Designing a nanobody against a hydrogenase expression/formation protein

The target is a hydrogenase expression/formation protein from Gammaproteobacteria, possibly a single domain of it, and the binder is a 112-residue nanobody. All structures and binding changes here are computed, and none has been checked by measurement.

Target sequence: MPSPLVERLIEELNYPHLSEENFESFIQKEEFSVLFLTEQPKQFPESNDVAVILPELIKAFPKLTPAVVSTDYERELRGRYNFRAYPALVFLKQGKYLGDITKVRNWDEYMSMISDLLSKEPTCDPGIGTPVVFNPGPASCGH

Starting design: EVQLVESGGGLVQAGGSLRLSCVASGITGPTLSQAWYRQPPGNERDWVATIFLDIALYADSVKGRFTVSRDNAKNTLYLQMNSLEPEDTATYYCWDFDNRIWGQGTLVTVSS

Residues are numbered sequentially along each chain, without an antibody numbering scheme. The starting design sits on a largely helical surface. In the nanobody's framework, W47 rests on target P4 and L5, while Y37 and W102 meet target P45, and Y37 hydrogen-bonds to target N48. CDR2 residues T50, F52, I55 and L57 together cover target L5, R8, V52, I53, E56 and W107, and L32 of CDR1 also touches W107. In CDR3, W95 contacts target P45 and hydrogen-bonds to target D49, while F97 lies against target D49, I53 and V104.

Each trial alters the baseline, the best design so far, and is compared with it. Replacements are always in the binder.

Trial 1. L57R+D98I is predicted to be strongly deleterious. L57 normally lies against target L5, R8 and V52, whereas D98 in CDR3 only grazes target N106. Arginine could put like charge beside R8, but the variant has no reliable pose in which to check this.

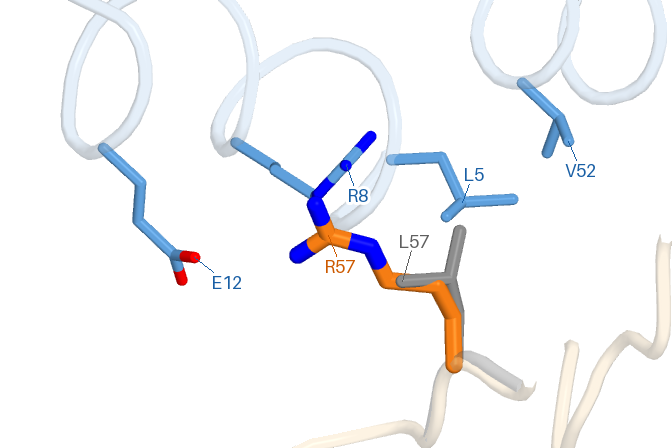
L57R, laid onto the baseline's pose near target L5, R8, E12 and V52, with the old side chain gray, the new one orange and target residues blue. Only one of the repeated predictions is pictured each time, with dashes for its possible hydrogen bonds; the discussion ignores those that don't recur across predictions.

Trial 2. With I55L+L57E+F97H, predicted affinity decreases sharply. I55 normally touches target E56, and the other two replacements put polar groups against partly hydrophobic surfaces. No dependable pose emerges, and the three effects cannot be separated.

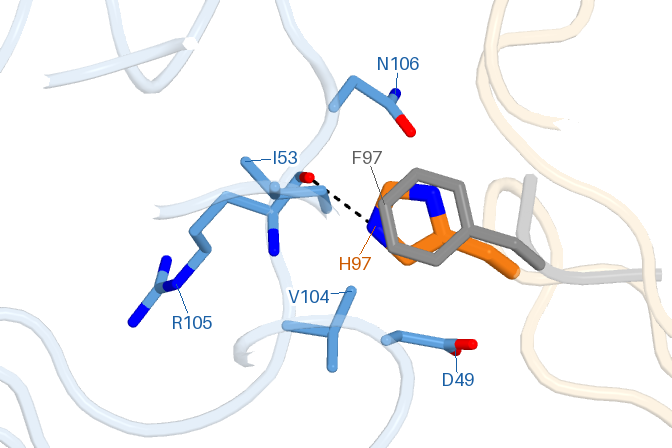
F97H beside target D49, I53 and V104.

Trial 3. L57V+D98Q scores below the baseline. Valine keeps contact with target L5 and R8 but loses V52, and Q98 grazes target N106 much as aspartate does. The shorter reach of valine is a plausible cause, though it is not tested alone.

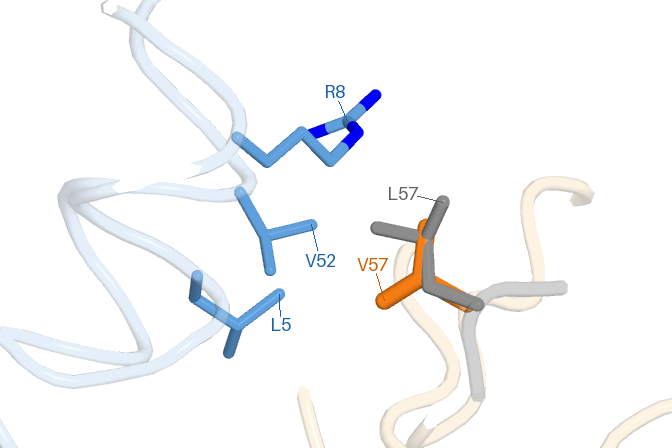
L57V with target L5, R8 and V52.

Trial 4. For I55K+R100F, the modelled interaction gets much weaker. In the baseline, I55 meets target E56 and R100 of CDR3 brushes target V104. Lysine near an acid and phenylalanine near a valine both look reasonable, yet the complex cannot be placed with confidence, and the contacts offer no explanation.

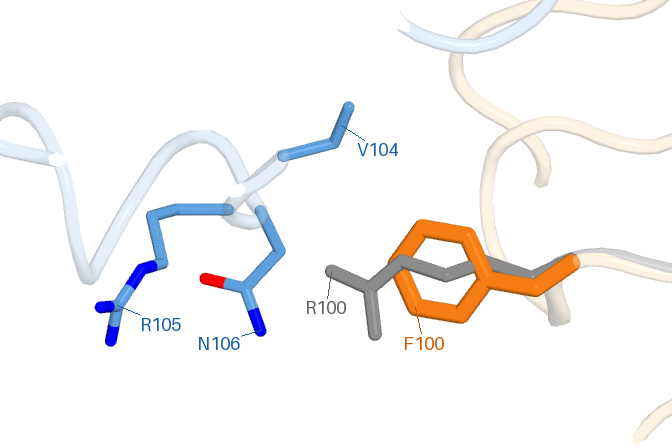
R100F near target V104, R105 and N106.

Trial 5. The predicted effect of T50V+W95L+F97N is strongly negative. The original residues touch target V52, P45, D49, I53 and V104, and the variant has no trustworthy pose. Leucine cannot supply the hydrogen bond from W95 to D49, which is one possible cause among several.

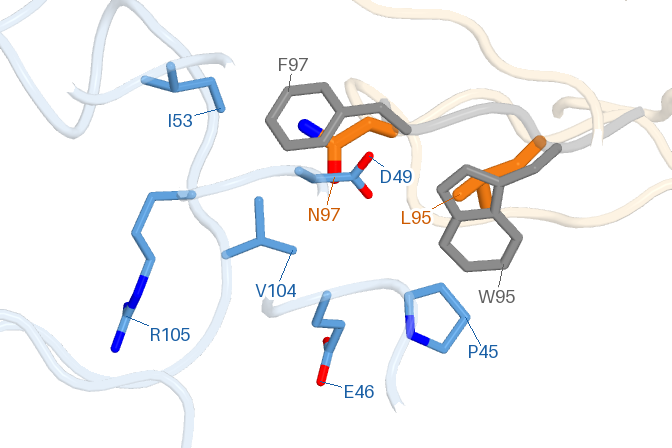
F97N and W95L with target P45, D49, I53 and V104.

Trial 6. G29I+D98K+R100K scores far above the baseline. K100 forms a salt bridge with target E46, where arginine only brushed V104, and K98 settles against target N106. Position 29 in CDR1 has no steady contact before or after. The salt bridge and the more positive CDR3 probably suit this acidic region, though no replacement is isolated. All three enter the baseline.

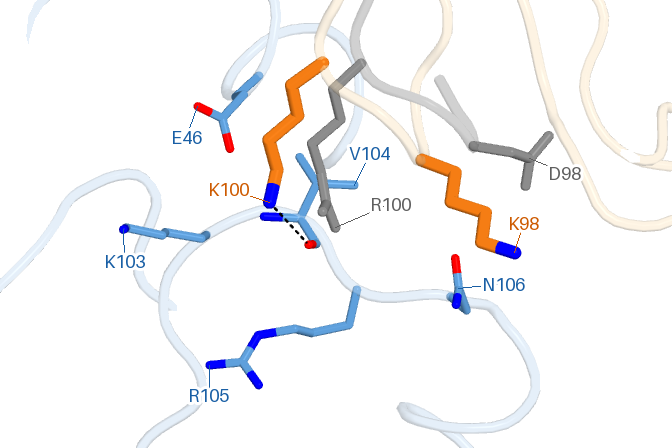
R100K and D98K with target E46, V104 and N106.

Trial 7. Predicted affinity decreases greatly with W95F+K98R, and the pose becomes uncertain. Both replacements look conservative, but phenylalanine lacks the indole NH that W95 offers target D49. Arginine keeps the charge of K98 while bringing a broader tip to target N106, so either change could matter.

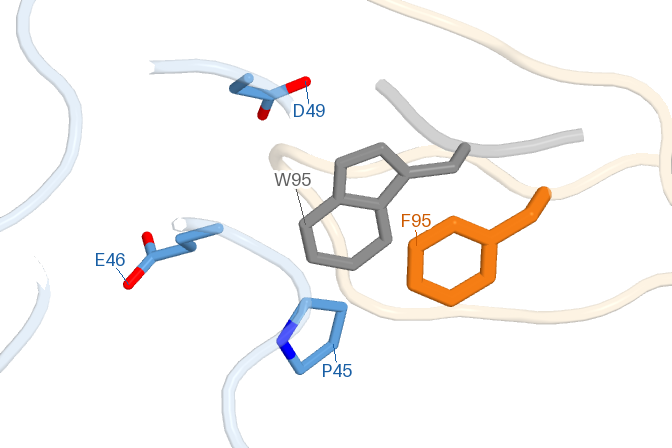
W95F beside target P45, E46 and D49.

Trial 8. L53Y+W95A is predicted to be highly deleterious, and no reliable pose results. Binder L53 in CDR2 touches target E56 in the baseline, and tyrosine adds bulk there. Alanine removes the ring that covers target P45 and bonds to D49. Loss of W95 is shared with trials 5 and 7, which suggests it matters.

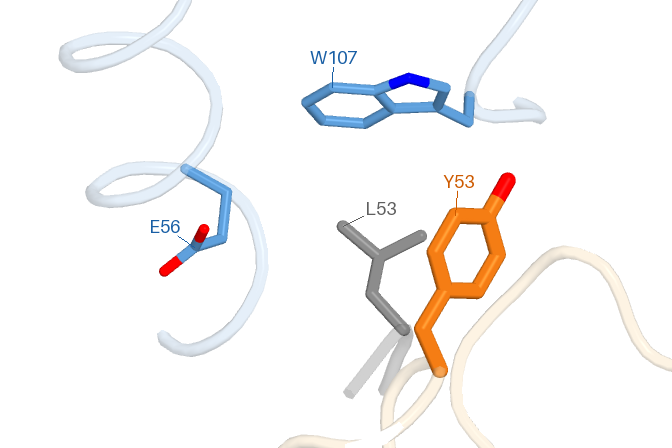
L53Y, laid onto the baseline's pose near target E56 and W107.

Trial 9. L57Y alone makes the modelled interaction much weaker. Tyrosine touches target R8 and V52 just as leucine does in this baseline, but binder I55 loses its contact with target E56. The larger ring may shift CDR2, so keeping the same partners does not guarantee the same fit.

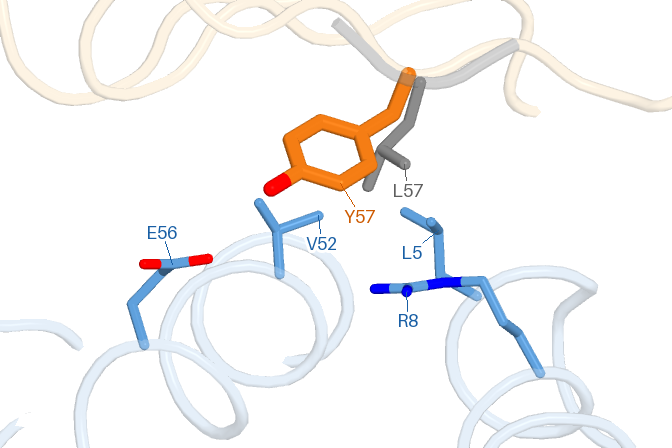
L57Y with target L5, R8, V52 and E56.

Trial 10. L53Y+L57Q scores far below the baseline. The two leucines normally meet target E56, R8 and V52, and the variant cannot be positioned reliably. Glutamine may be too polar beside V52, but the tyrosine could also be responsible.

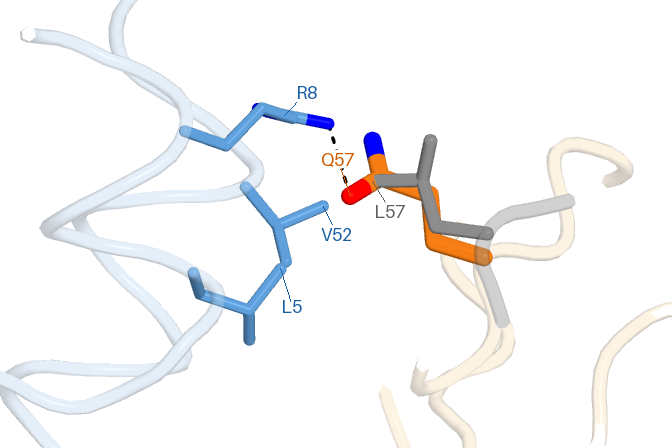
L57Q near target L5, R8 and V52.

Trial 11. The predicted effect of F97D is negative. Phenylalanine contacts target D49 and I53, whereas aspartate touches D49 and V104, bringing two negative charges close together. Binder L32 gains contact with target I53, but this apparently does not offset the likely repulsion.

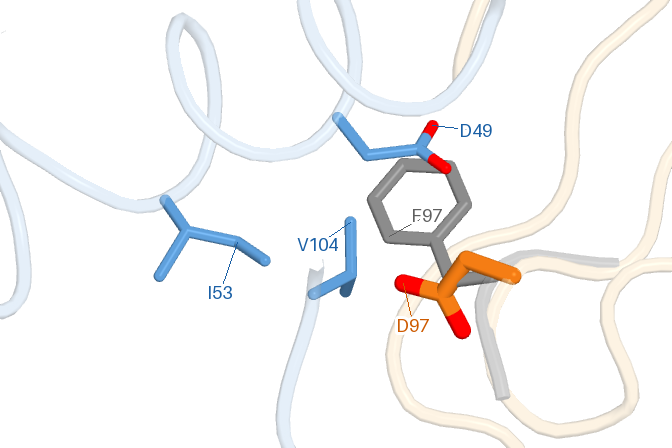
F97D with target D49, I53 and V104.

Trial 12. F97S is predicted to be beneficial. Serine gives up the contact with target I53 but stays against D49, and binder S33 in CDR1 gains a hydrogen bond to that aspartate. Together with trial 11, this suggests that the ring is dispensable and that a small, uncharged polar group suits D49. F97S joins the baseline.

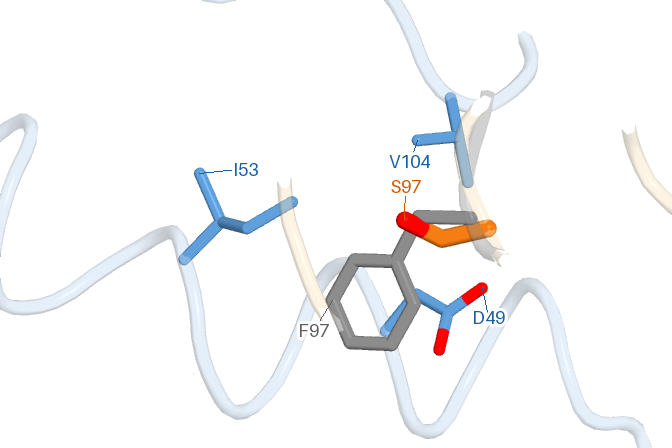
F97S with target D49, I53 and V104.

Trial 13. With I55D+L57D, the modelled interaction gets far weaker. D57 forms a salt bridge with target R8 but loses leucine's contacts with L5 and V52, and D55 sits near the like charge of target E56. Binder S33 also loses its bond to target D49, although L53 reaches target W107. A new salt bridge seems unable to pay for repulsion and lost packing.

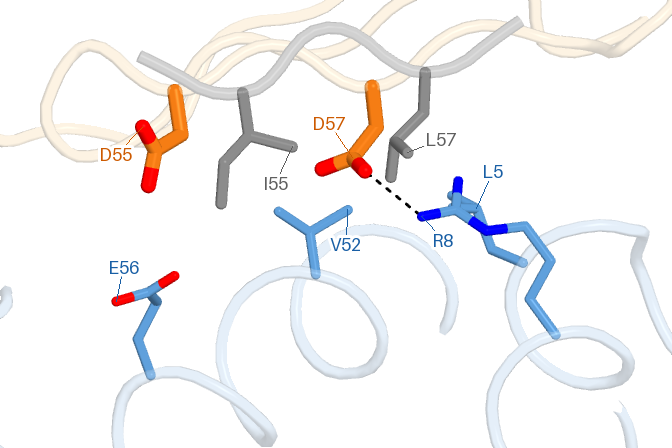
L57D and I55D with target L5, R8, V52 and E56.

Trial 14. I55V is predicted to be neutral. Valine contacts target E56 as isoleucine does, so the extra carbon appears to add little. The baseline keeps I55.

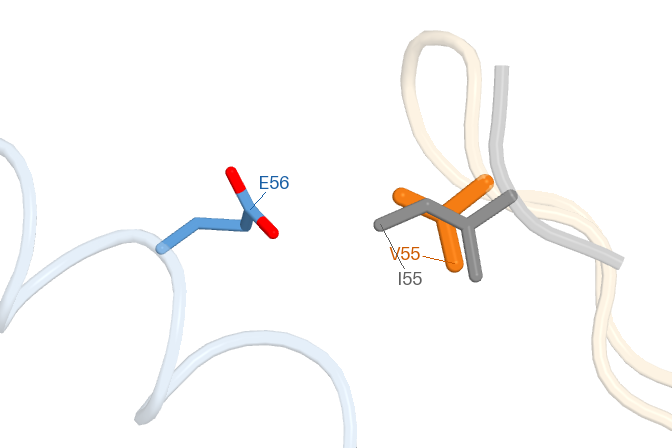
I55V beside target E56.

Trial 15. Predicted affinity decreases with L32F+F52L. F32 adds target R105 and N106 to the existing contacts with I53 and W107, but L52 keeps only target V52 and I53, losing E56. Binder S33 loses its bond to target D49, and L57 parts from target L5. Wider contact in one place may thus come at the cost of fit elsewhere.

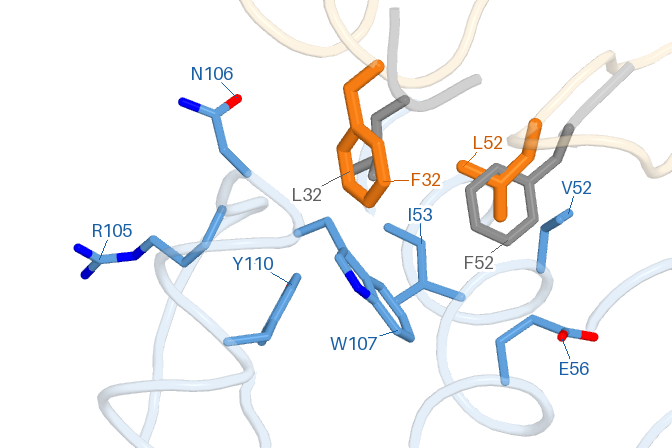
L32F and F52L with target V52, I53, E56, R105, N106 and W107.

Trial 16. L32F+F52L+L53A also scores below the baseline. F32 now touches only target I53 and W107, neither L52 nor A53 holds target E56, and the bond from binder S33 to target D49 is again absent. Trimming position 53 does not rescue the pair.

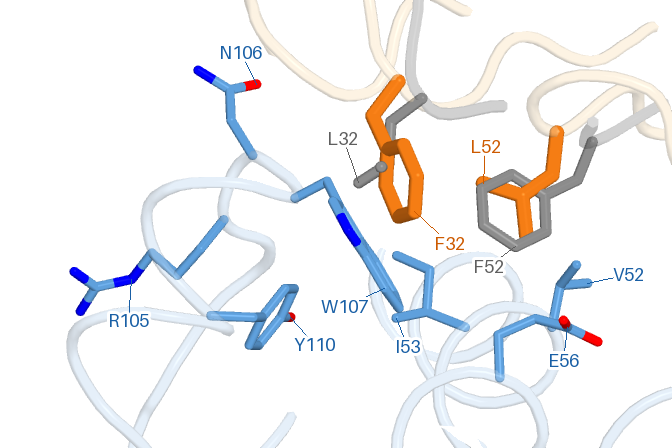
L32F and F52L in this variant, with target V52, I53, E56 and W107.

Trial 17. The predicted effect of S33L+L53F is positive. L33 trades serine's hydrogen bond for packing against target D49, V52 and I53, while binder S97 takes over hydrogen bonding to D49. F53 contacts target W107, where leucine touched E56. Better hydrophobic coverage with D49 still satisfied is a likely explanation, though the credit cannot be divided. Both replacements are kept.

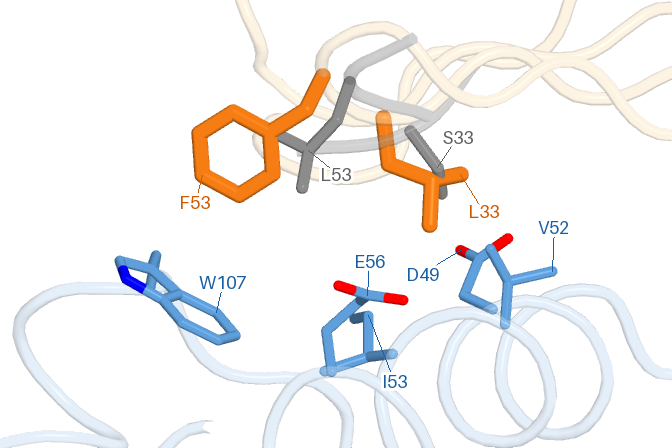
S33L and L53F with target D49, V52, I53, E56 and W107.

The best design overall is that of trial 17, carrying G29I+S33L+L53F+F97S+D98K+R100K. It scores far above the starting design, and its modelled interface is confident.

Final design: EVQLVESGGGLVQAGGSLRLSCVASGITIPTLLQAWYRQPPGNERDWVATIFFDIALYADSVKGRFTVSRDNAKNTLYLQMNSLEPEDTATYYCWDSKNKIWGQGTLVTVSS

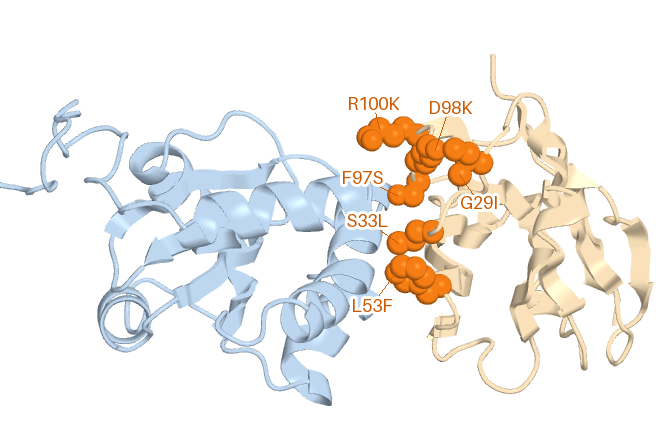
The final complex, with the target pale blue, the binder pale orange and side chains that differ from the start as orange spheres.

For this target, the predictions favor hydrophobic cover over V52, I53 and W107, supplied by binder L32, L33, F52 and F53. They favor leucine at binder position 57, against target L5, R8 and V52, and accept isoleucine or valine at 55. The framework contacts of Y37, W47 and W102 persist, but their importance is untested.

Around the target's acidic residues, the predictions favor complementary polar groups. Binder W95 and S97 hydrogen-bond to target D49, and K100 pairs with target E46 while also bonding to the backbone of V104. I29 and K98 arrive with K100 but have no clear contact in the final model.

The predictions disfavor aspartate at binder position 97 and tyrosine at 57. With less certainty, since these changes come only in combinations, they also argue against removing W95, placing an acid at 55, making 57 polar or charged, and pairing L32F with F52L.